Designing a minibinder against a Klosneuvirinae peptidyl-tRNA hydrolase

The target is a peptidyl-tRNA hydrolase, or possibly one domain of it, from an unclassified member of the Klosneuvirinae.

Target sequence: MEKPIVQYLIVNSDLNMGKGKIASQIGHCVNEITERIIISAYESKKPPEYYSTYMKWKMHGSAKIVLKASGEKLQELMKLDHCIPVYDAGKTQIEAGSLTCIGFYPSSEIGVLLKDLKLL

The starting design is a 91-residue minibinder: GYKEKVERIAERLGDSYEGKFALLLYMQEYAKRYSKLPTREVADIFVEVYEEVVEKNLSFLEIVEKVAERLGFSEKQVEEMLEFVERQLRQ

Folding the sequences together gives this model.
Amino acid sequence: MEKPIVQYLIVNSDLNMGKGKIASQIGHCVNEITERIIISAYESKKPPEYYSTYMKWKMHGSAKIVLKASGEKLQELMKLDHCIPVYDAGKTQIEAGSLTCIGFYPSSEIGVLLKDLKLL
Amino acid sequence: GYKEKVERIAERLGDSYEGKFALLLYMQEYAKRYSKLPTREVADIFVEVYEEVVEKNLSFLEIVEKVAERLGFSEKQVEEMLEFVERQLRQ
């Protein structure tokens, strides 16, 4: 059996967000990632490797792992490829423009770089 | 008999790898609901077919035939699966 493909999402633990806000920010991140992957497929003659990884991930049940880390750590991780940040619009609980979470495209490889982070 | 259904589905989805992947996902949903295989085994079958589609650029008909072979479906079961796919496409 090949290494499992997982979508990792990391919440900014420095922010005081309630459960509902966190859930909505994670949903936004997943939606943004999905949209980018789908759009990129329309722009190419052959599926890019990350599209193939995405499809296999979907076929195996779309496993996700949600972690937490400091805002500083999120800024560092954002430098990695296939990472999508989410910034809050400032409607509730936290300051407008705050980095609320980041998410990665589904991957079998990125987990090694995240192994020291805590589950949400 | 199911070649005409495959042709209609292919026409609706378009001759592209996105259309072929959409067909695979709809067929996987059918198999999860109606085959007697465990969900994990169904997933493994569909990943293997997906890999072959990408590697060999399988036609829509070849995809359906490969899926049918791997699931052990009769011609009647394939027709039922394709009717399910057509219903999903109308939504």

The site on the target combines helical residues (Ile38, Ala41, Tyr42, Tyr51, Ser52, Met55, Lys56, Lys58, Met59 and His60) with a loop running from Ser44 to Pro48. The binder meets it with its second and third helices. Every structure and outcome here is computed, and none is measured. Each step mutates the parent sequence, meaning the best design so far, and is judged against it.

Step 1. Introducing p.Phe21Gly is predicted to raise binding greatly. In the binder's second helix, Phe21 rests against target Pro47, Tyr51 and Met55, whereas glycine only grazes Met55. Lost contacts alone do not explain a gain, but the ring may have crowded the interface, so that removing it lets the helix settle better. This mutant becomes the parent sequence.

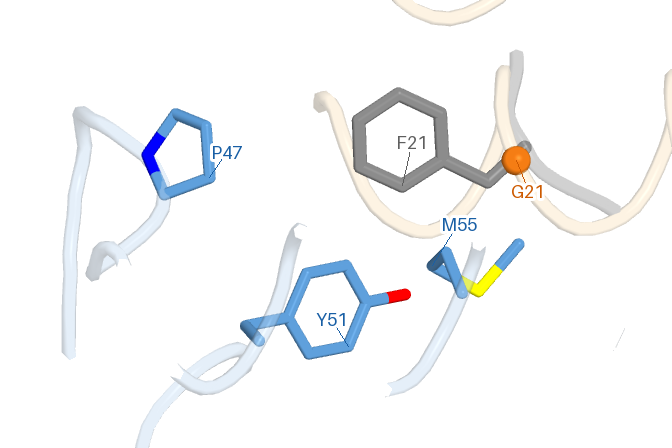
The mutation p.Phe21Gly, with the old side chain in gray, the new residue in orange, and target Pro47, Tyr51 and Met55 in blue. Throughout, dashed lines are the polar contacts of just the one model drawn; the description keeps to bonds found in a majority of the models.

Step 2. Were the binder to take on p.Ala43His, the predicted result would be a loss of binding. Ala43, in the third helix, lies against target His60. Histidine keeps that contact, reaches target Met59 and hydrogen bonds to the His60 backbone, while binder Tyr50 picks up target Lys56. Accommodating a larger, polar ring may cost more than these additions return. The parent sequence keeps alanine.

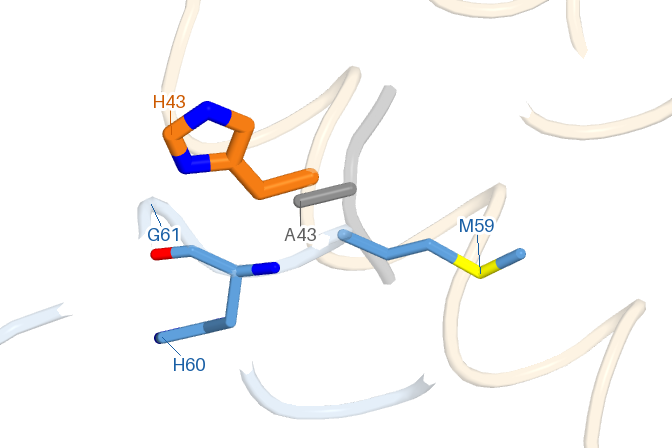
The mutation p.Ala43His beside target Met59, His60 and Gly61.

Step 3. The computed outcome of p.Leu25Ile is a loss of binding. Leu25, in the second helix, spans target Met55, Lys58 and Met59. Isoleucine holds the methionines but loses Lys58, although binder Tyr50 again gains target Lys56. Isoleucine branches closer to the backbone, so its shape may suit this patch less well despite similar hydrophobicity. Leucine stays.

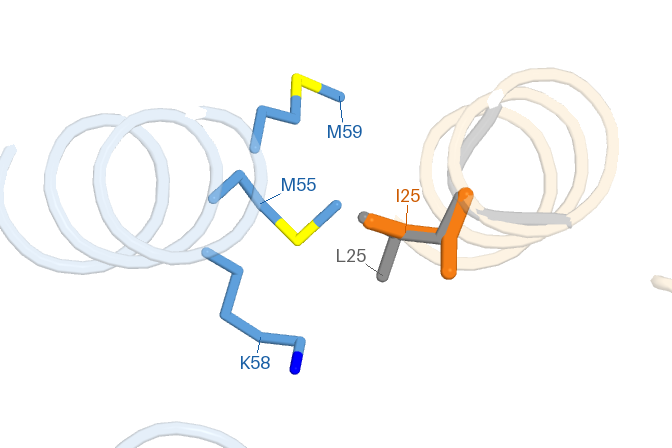
The mutation p.Leu25Ile facing target Met55, Lys58 and Met59.

Step 4. Introducing p.Leu24Phe/p.Phe46Tyr is expected to lower binding sharply. Position 24, in the second helix, contacts target Met59 before and after, and position 46, in the third, only brushes it in either form. Binder Leu25, however, loses its hold on Met59. Added bulk may disturb the fit around this methionine, though neither mutation can be blamed alone. Both are dropped.

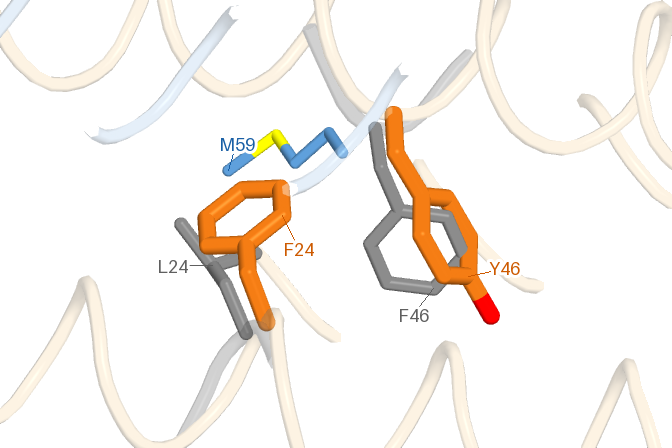
The pair p.Leu24Phe/p.Phe46Tyr around target Met59.

Step 5. Were the binder to take on p.Tyr17Met, modelled binding would weaken. Tyr17, in the second helix, hydrogen bonds to the backbone of target Ala41 and nestles among Ala41, Lys45, Lys46, Pro47 and Tyr51. Methionine retains only Pro47, probably because it offers neither a broad ring nor a side-chain hydrogen bond donor. The parent sequence is unchanged.

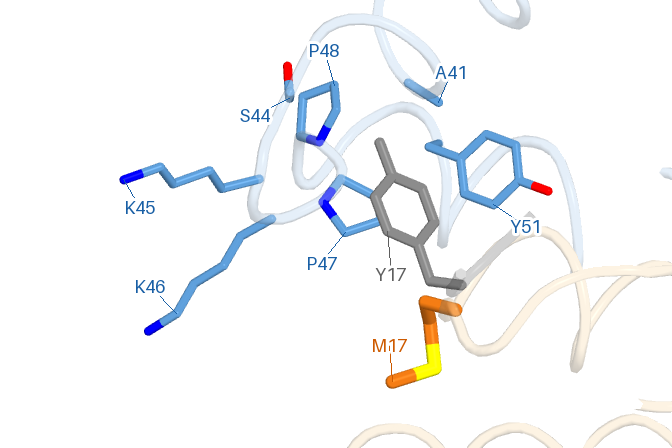
The mutation p.Tyr17Met with target Ala41, Tyr51 and the Ser44 to Pro48 loop.

Step 6. The predicted outcome of p.Gly21Asn/p.Val54Ile is a loss of binding. Where glycine skims target Met55, asparagine presses against it and hydrogen bonds to target Tyr51. In the third helix, Val54 lightly touches target Pro47 and Ser52, and isoleucine grazes only Ser52. The result fits the idea that binder position 21 is best left without a side chain, but the mutations are not separated. Neither is kept.

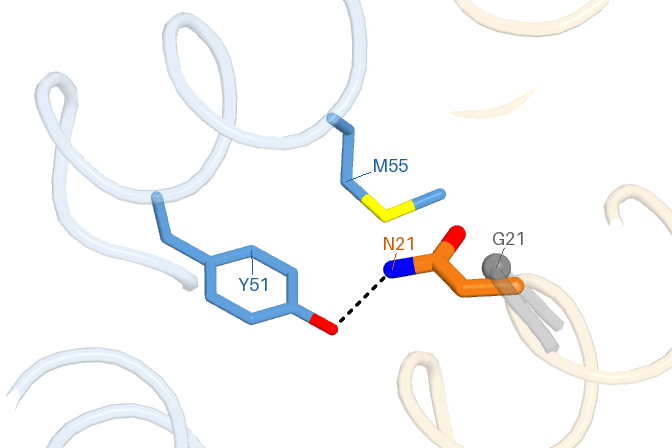
The mutation p.Gly21Asn near target Tyr51 and Met55.

Step 7. Introducing p.Tyr17Trp is predicted to raise binding. Tryptophan still covers target Ala41, Lys46 and Pro47, but hydrogen bonds to the backbone of Lys45 instead of Ala41. Its own backbone bonds to target Tyr51, and binder Phe46 now leans on target Met59. The indole plausibly suits the loop by pairing a wide, flat face with an NH donor. Trp17 enters the parent sequence.

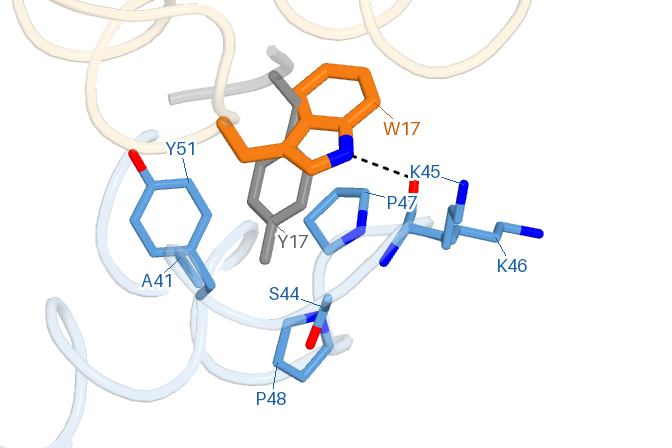
The mutation p.Tyr17Trp with target Ala41, Tyr51 and the Ser44 to Pro48 loop.

Step 8. Were the binder to take on p.Glu18Phe/p.Val47Phe, the expected result would be an improvement in binding. Glu18, in the second helix, lies on target Ile38 and Tyr42, and phenylalanine extends that contact to Tyr51. Position 47, in the third helix, meets target Lys56 and Met59 either way. Binder Trp17 trades its hydrogen bond with target Tyr51 for packing, while binder Tyr50 and Glu51 stop packing against target Met59 and Lys56, respectively. A ring likely suits the nonpolar patch at Ile38 better than a carboxylate does, but the credit belongs to the pair. Both are carried forward.

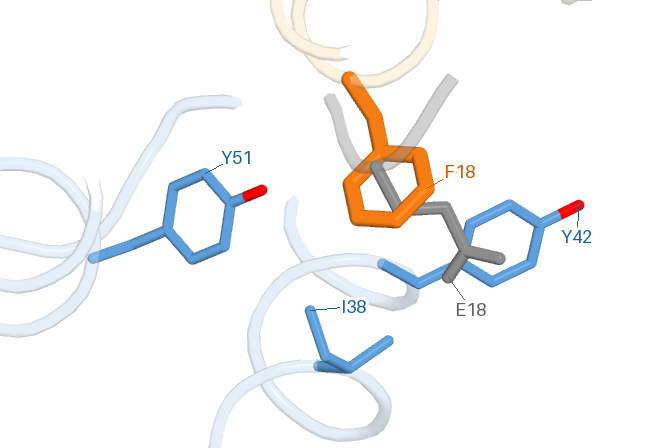
The mutation p.Glu18Phe among target Ile38, Tyr42 and Tyr51.

Step 9. The modelled outcome of p.Tyr50Met is a large loss of binding. Tyr50, in the third helix, sits on target Ser52 and Met55, whereas methionine contacts Tyr51, Met55 and Met59. Meanwhile binder Trp17 loses target Ala41 and a hydrogen bond to the Ser44 backbone, and binder Phe18 loses target Tyr51. The rigid tyrosine may therefore help position the whole interface, and it stays.

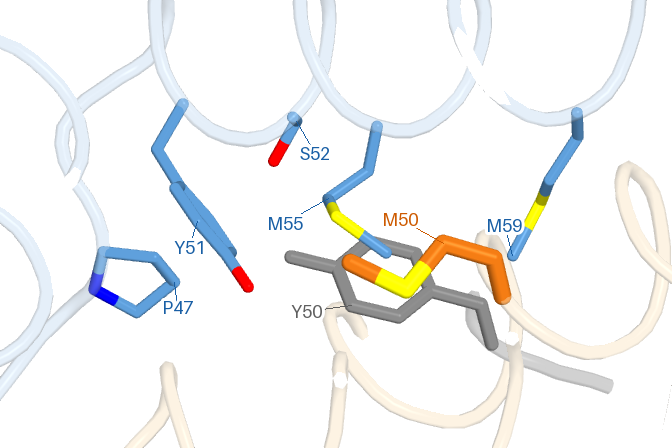
The mutation p.Tyr50Met with target Pro47, Tyr51, Ser52, Met55 and Met59.

Step 10. Introducing p.Arg40Leu is predicted to leave binding essentially intact. Both side chains, in the third helix, make only glancing contact with target His60, which suggests a peripheral position. Elsewhere, binder Phe18 gains target Ala41 and binder Phe47 gains target Met55, while Trp17 gives up its bond to the target Lys45 backbone. The parent sequence retains arginine.

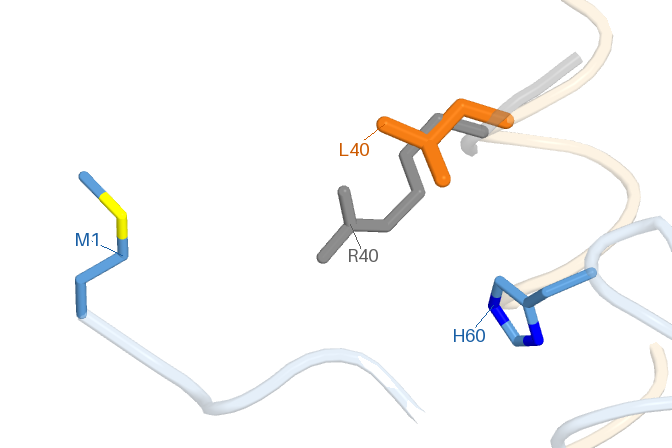
The mutation p.Arg40Leu near target Met1 and His60.

Step 11. Were the binder to take on p.Leu25His/p.Ala43Ile, predicted binding would fall steeply. In the parent sequence, Leu25 contacts target Met55 and Met59, and Ala43 contacts target His60. The mutant cannot be placed reliably on the target, so there are no new contacts to interpret. Polarity beside the methionines or bulk beside His60 could be responsible. The pair is discarded.

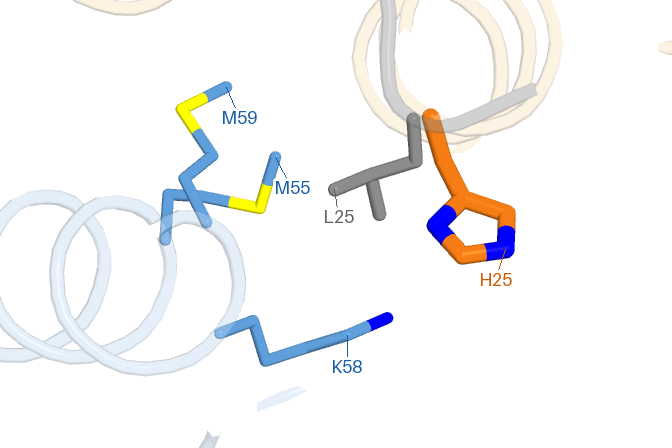
The mutation p.Leu25His with target Met55, Lys58 and Met59.

Step 12. The expected outcome of p.Gln28Trp is a loss of binding. Gln28, in the second helix, touches target Met59 and hydrogen bonds to its backbone. Tryptophan lies across target Lys58 and Met59, and binder Ala43 also reaches Met59, but the hydrogen bond disappears. The extra packing apparently fails to replace that polar anchor, and glutamine remains.

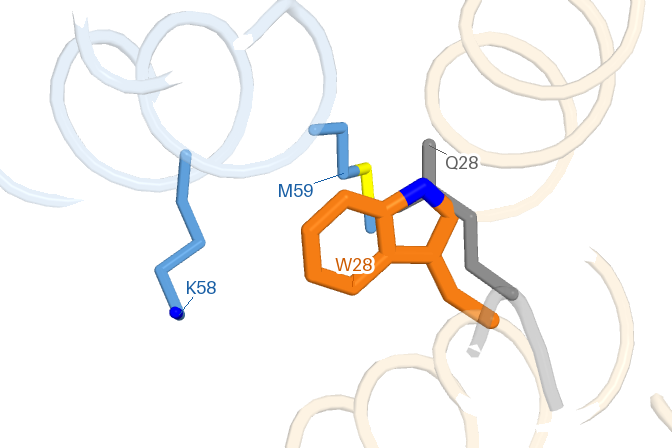
The mutation p.Gln28Trp beside target Lys58 and Met59.

Step 13. Introducing p.Ala43Leu/p.Asp44Pro lowers computed binding greatly. In the third helix, Ala43 rests on target His60 and Asp44 hydrogen bonds to it. Leucine merely brushes target Met59, and proline scarcely reaches His60. Binder Phe47 gains target Met55 and His60, but Trp17 loses its bond to the target Ser44 backbone. The weakened grip on His60 may be compounded by proline's tendency to distort helices. Neither mutation is adopted.

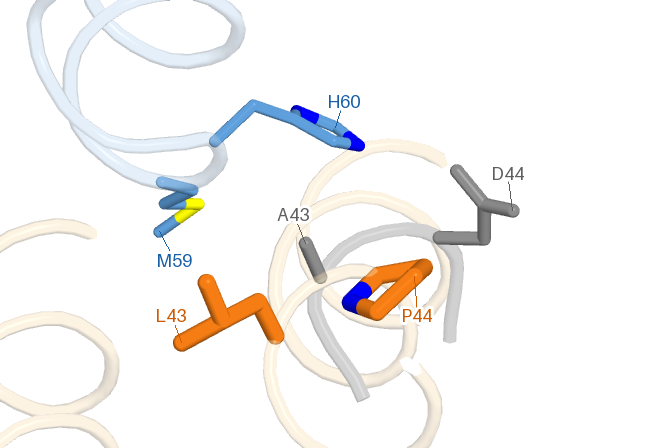
The pair p.Ala43Leu/p.Asp44Pro facing target Met59 and His60.

Step 14. Were the binder to take on p.Trp17Asp, the predicted result would be a severe loss of binding. Trp17 covers target Ala41, Lys46, Pro47, Pro48 and Tyr51 and bonds to the backbones of Ser44 and Lys45. Aspartate keeps only Pro47, which binder Val54 loses. No salt bridge forms with the loop's lysines, suggesting that shape and backbone bonding matter more here than charge. Tryptophan stays.

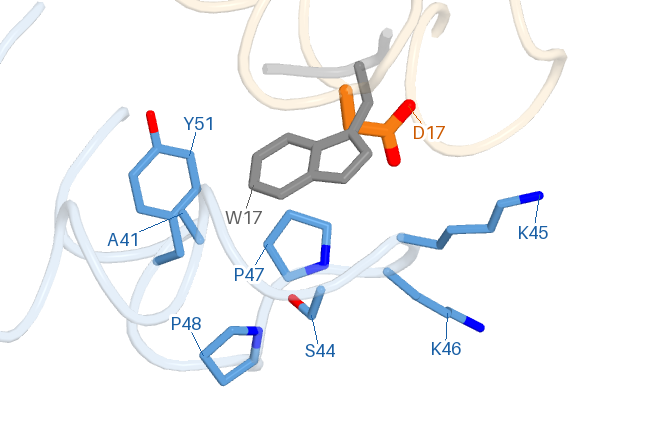
The mutation p.Trp17Asp with target Ala41, Tyr51 and the Ser44 to Pro48 loop.

Step 15. The computed outcome of p.Ala43His/p.Asp44Leu is a large loss of binding. Histidine contacts target His60 as alanine does, but leucine only grazes it and cannot supply aspartate's hydrogen bond. Binder Phe47 shifts from target Met59 to His60, and binder Glu51 regains target Lys56. Histidine alone costs less in step 2, which hints that Asp44 matters, although the parent sequence differs there. Both mutations are dropped.

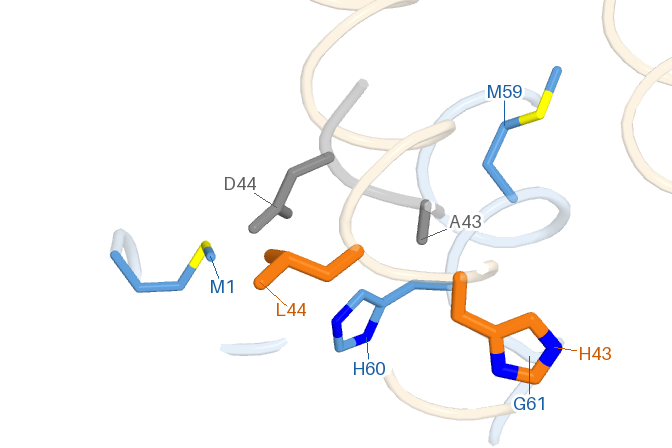
The pair p.Ala43His/p.Asp44Leu near target Met1, Met59, His60 and Gly61.

Step 16. Introducing p.Trp17Lys is predicted to lower binding drastically. Tryptophan's packing and hydrogen bonds along the target loop vanish, lysine finds no lasting partner, and binder Val54 again loses target Pro47. A flexible cation is probably a poor substitute for a flat ring, especially beside target Lys45 and Lys46. The parent sequence stands.

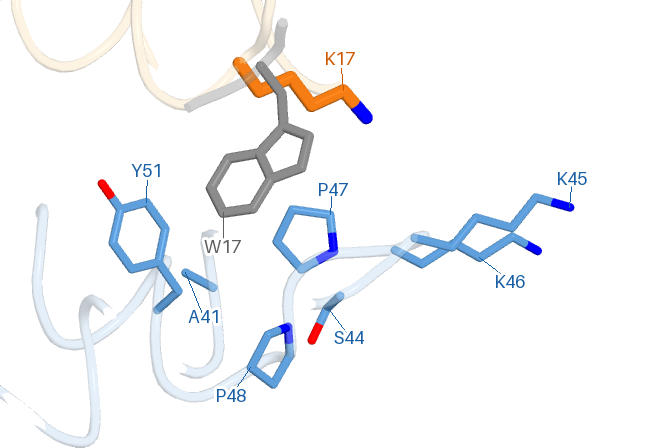
The mutation p.Trp17Lys with target Ala41, Tyr51 and the Ser44 to Pro48 loop.

The best design overall comes from step 8 and carries p.Tyr17Trp/p.Glu18Phe/p.Phe21Gly/p.Val47Phe. Its interface is modelled with confidence, and it is predicted to bind far better than the starting design.

Final sequence: GYKEKVERIAERLGDSWFGKGALLLYMQEYAKRYSKLPTREVADIFFEVYEEVVEKNLSFLEIVEKVAERLGFSEKQVEEMLEFVERQLRQ

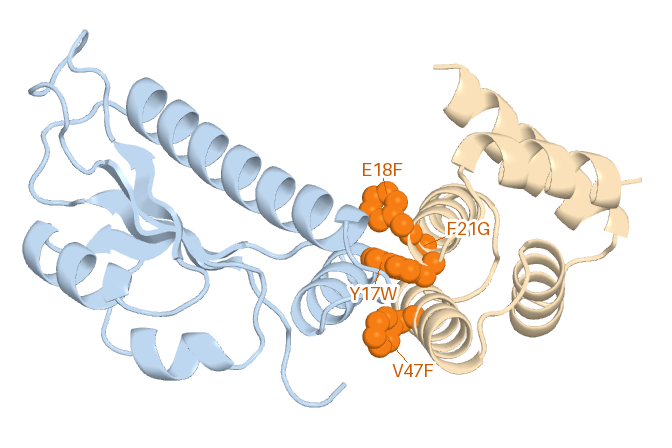
The final complex, with the target in pale blue, the binder in pale orange, and side chains that differ from the start as orange spheres.

In the binder's second helix, the predictions favor a large aromatic hydrogen bond donor at position 17 to engage the target loop: tryptophan does better than tyrosine, while methionine, aspartate and lysine lose ground. They favor glycine at 21, leucines at 24 and 25 against the target's Met55 and Met59 patch, and glutamine at 28 to bond to the Met59 backbone. Phenylalanines at 18 and 47 are supported as a pair, the first against target Ile38, Tyr42 and Tyr51, the second against Lys56 and Met59.

In the third helix, the predictions favor a small alanine at 43 and a hydrogen-bonding aspartate at 44 beside target His60, along with tyrosine at 50 over target Ser52 and Met55. They disfavor bulk at binder positions 21 and 43, crowding around target Met59, and exchanging the polar anchors at 28 and 44 for hydrophobic side chains, even when new contacts appear.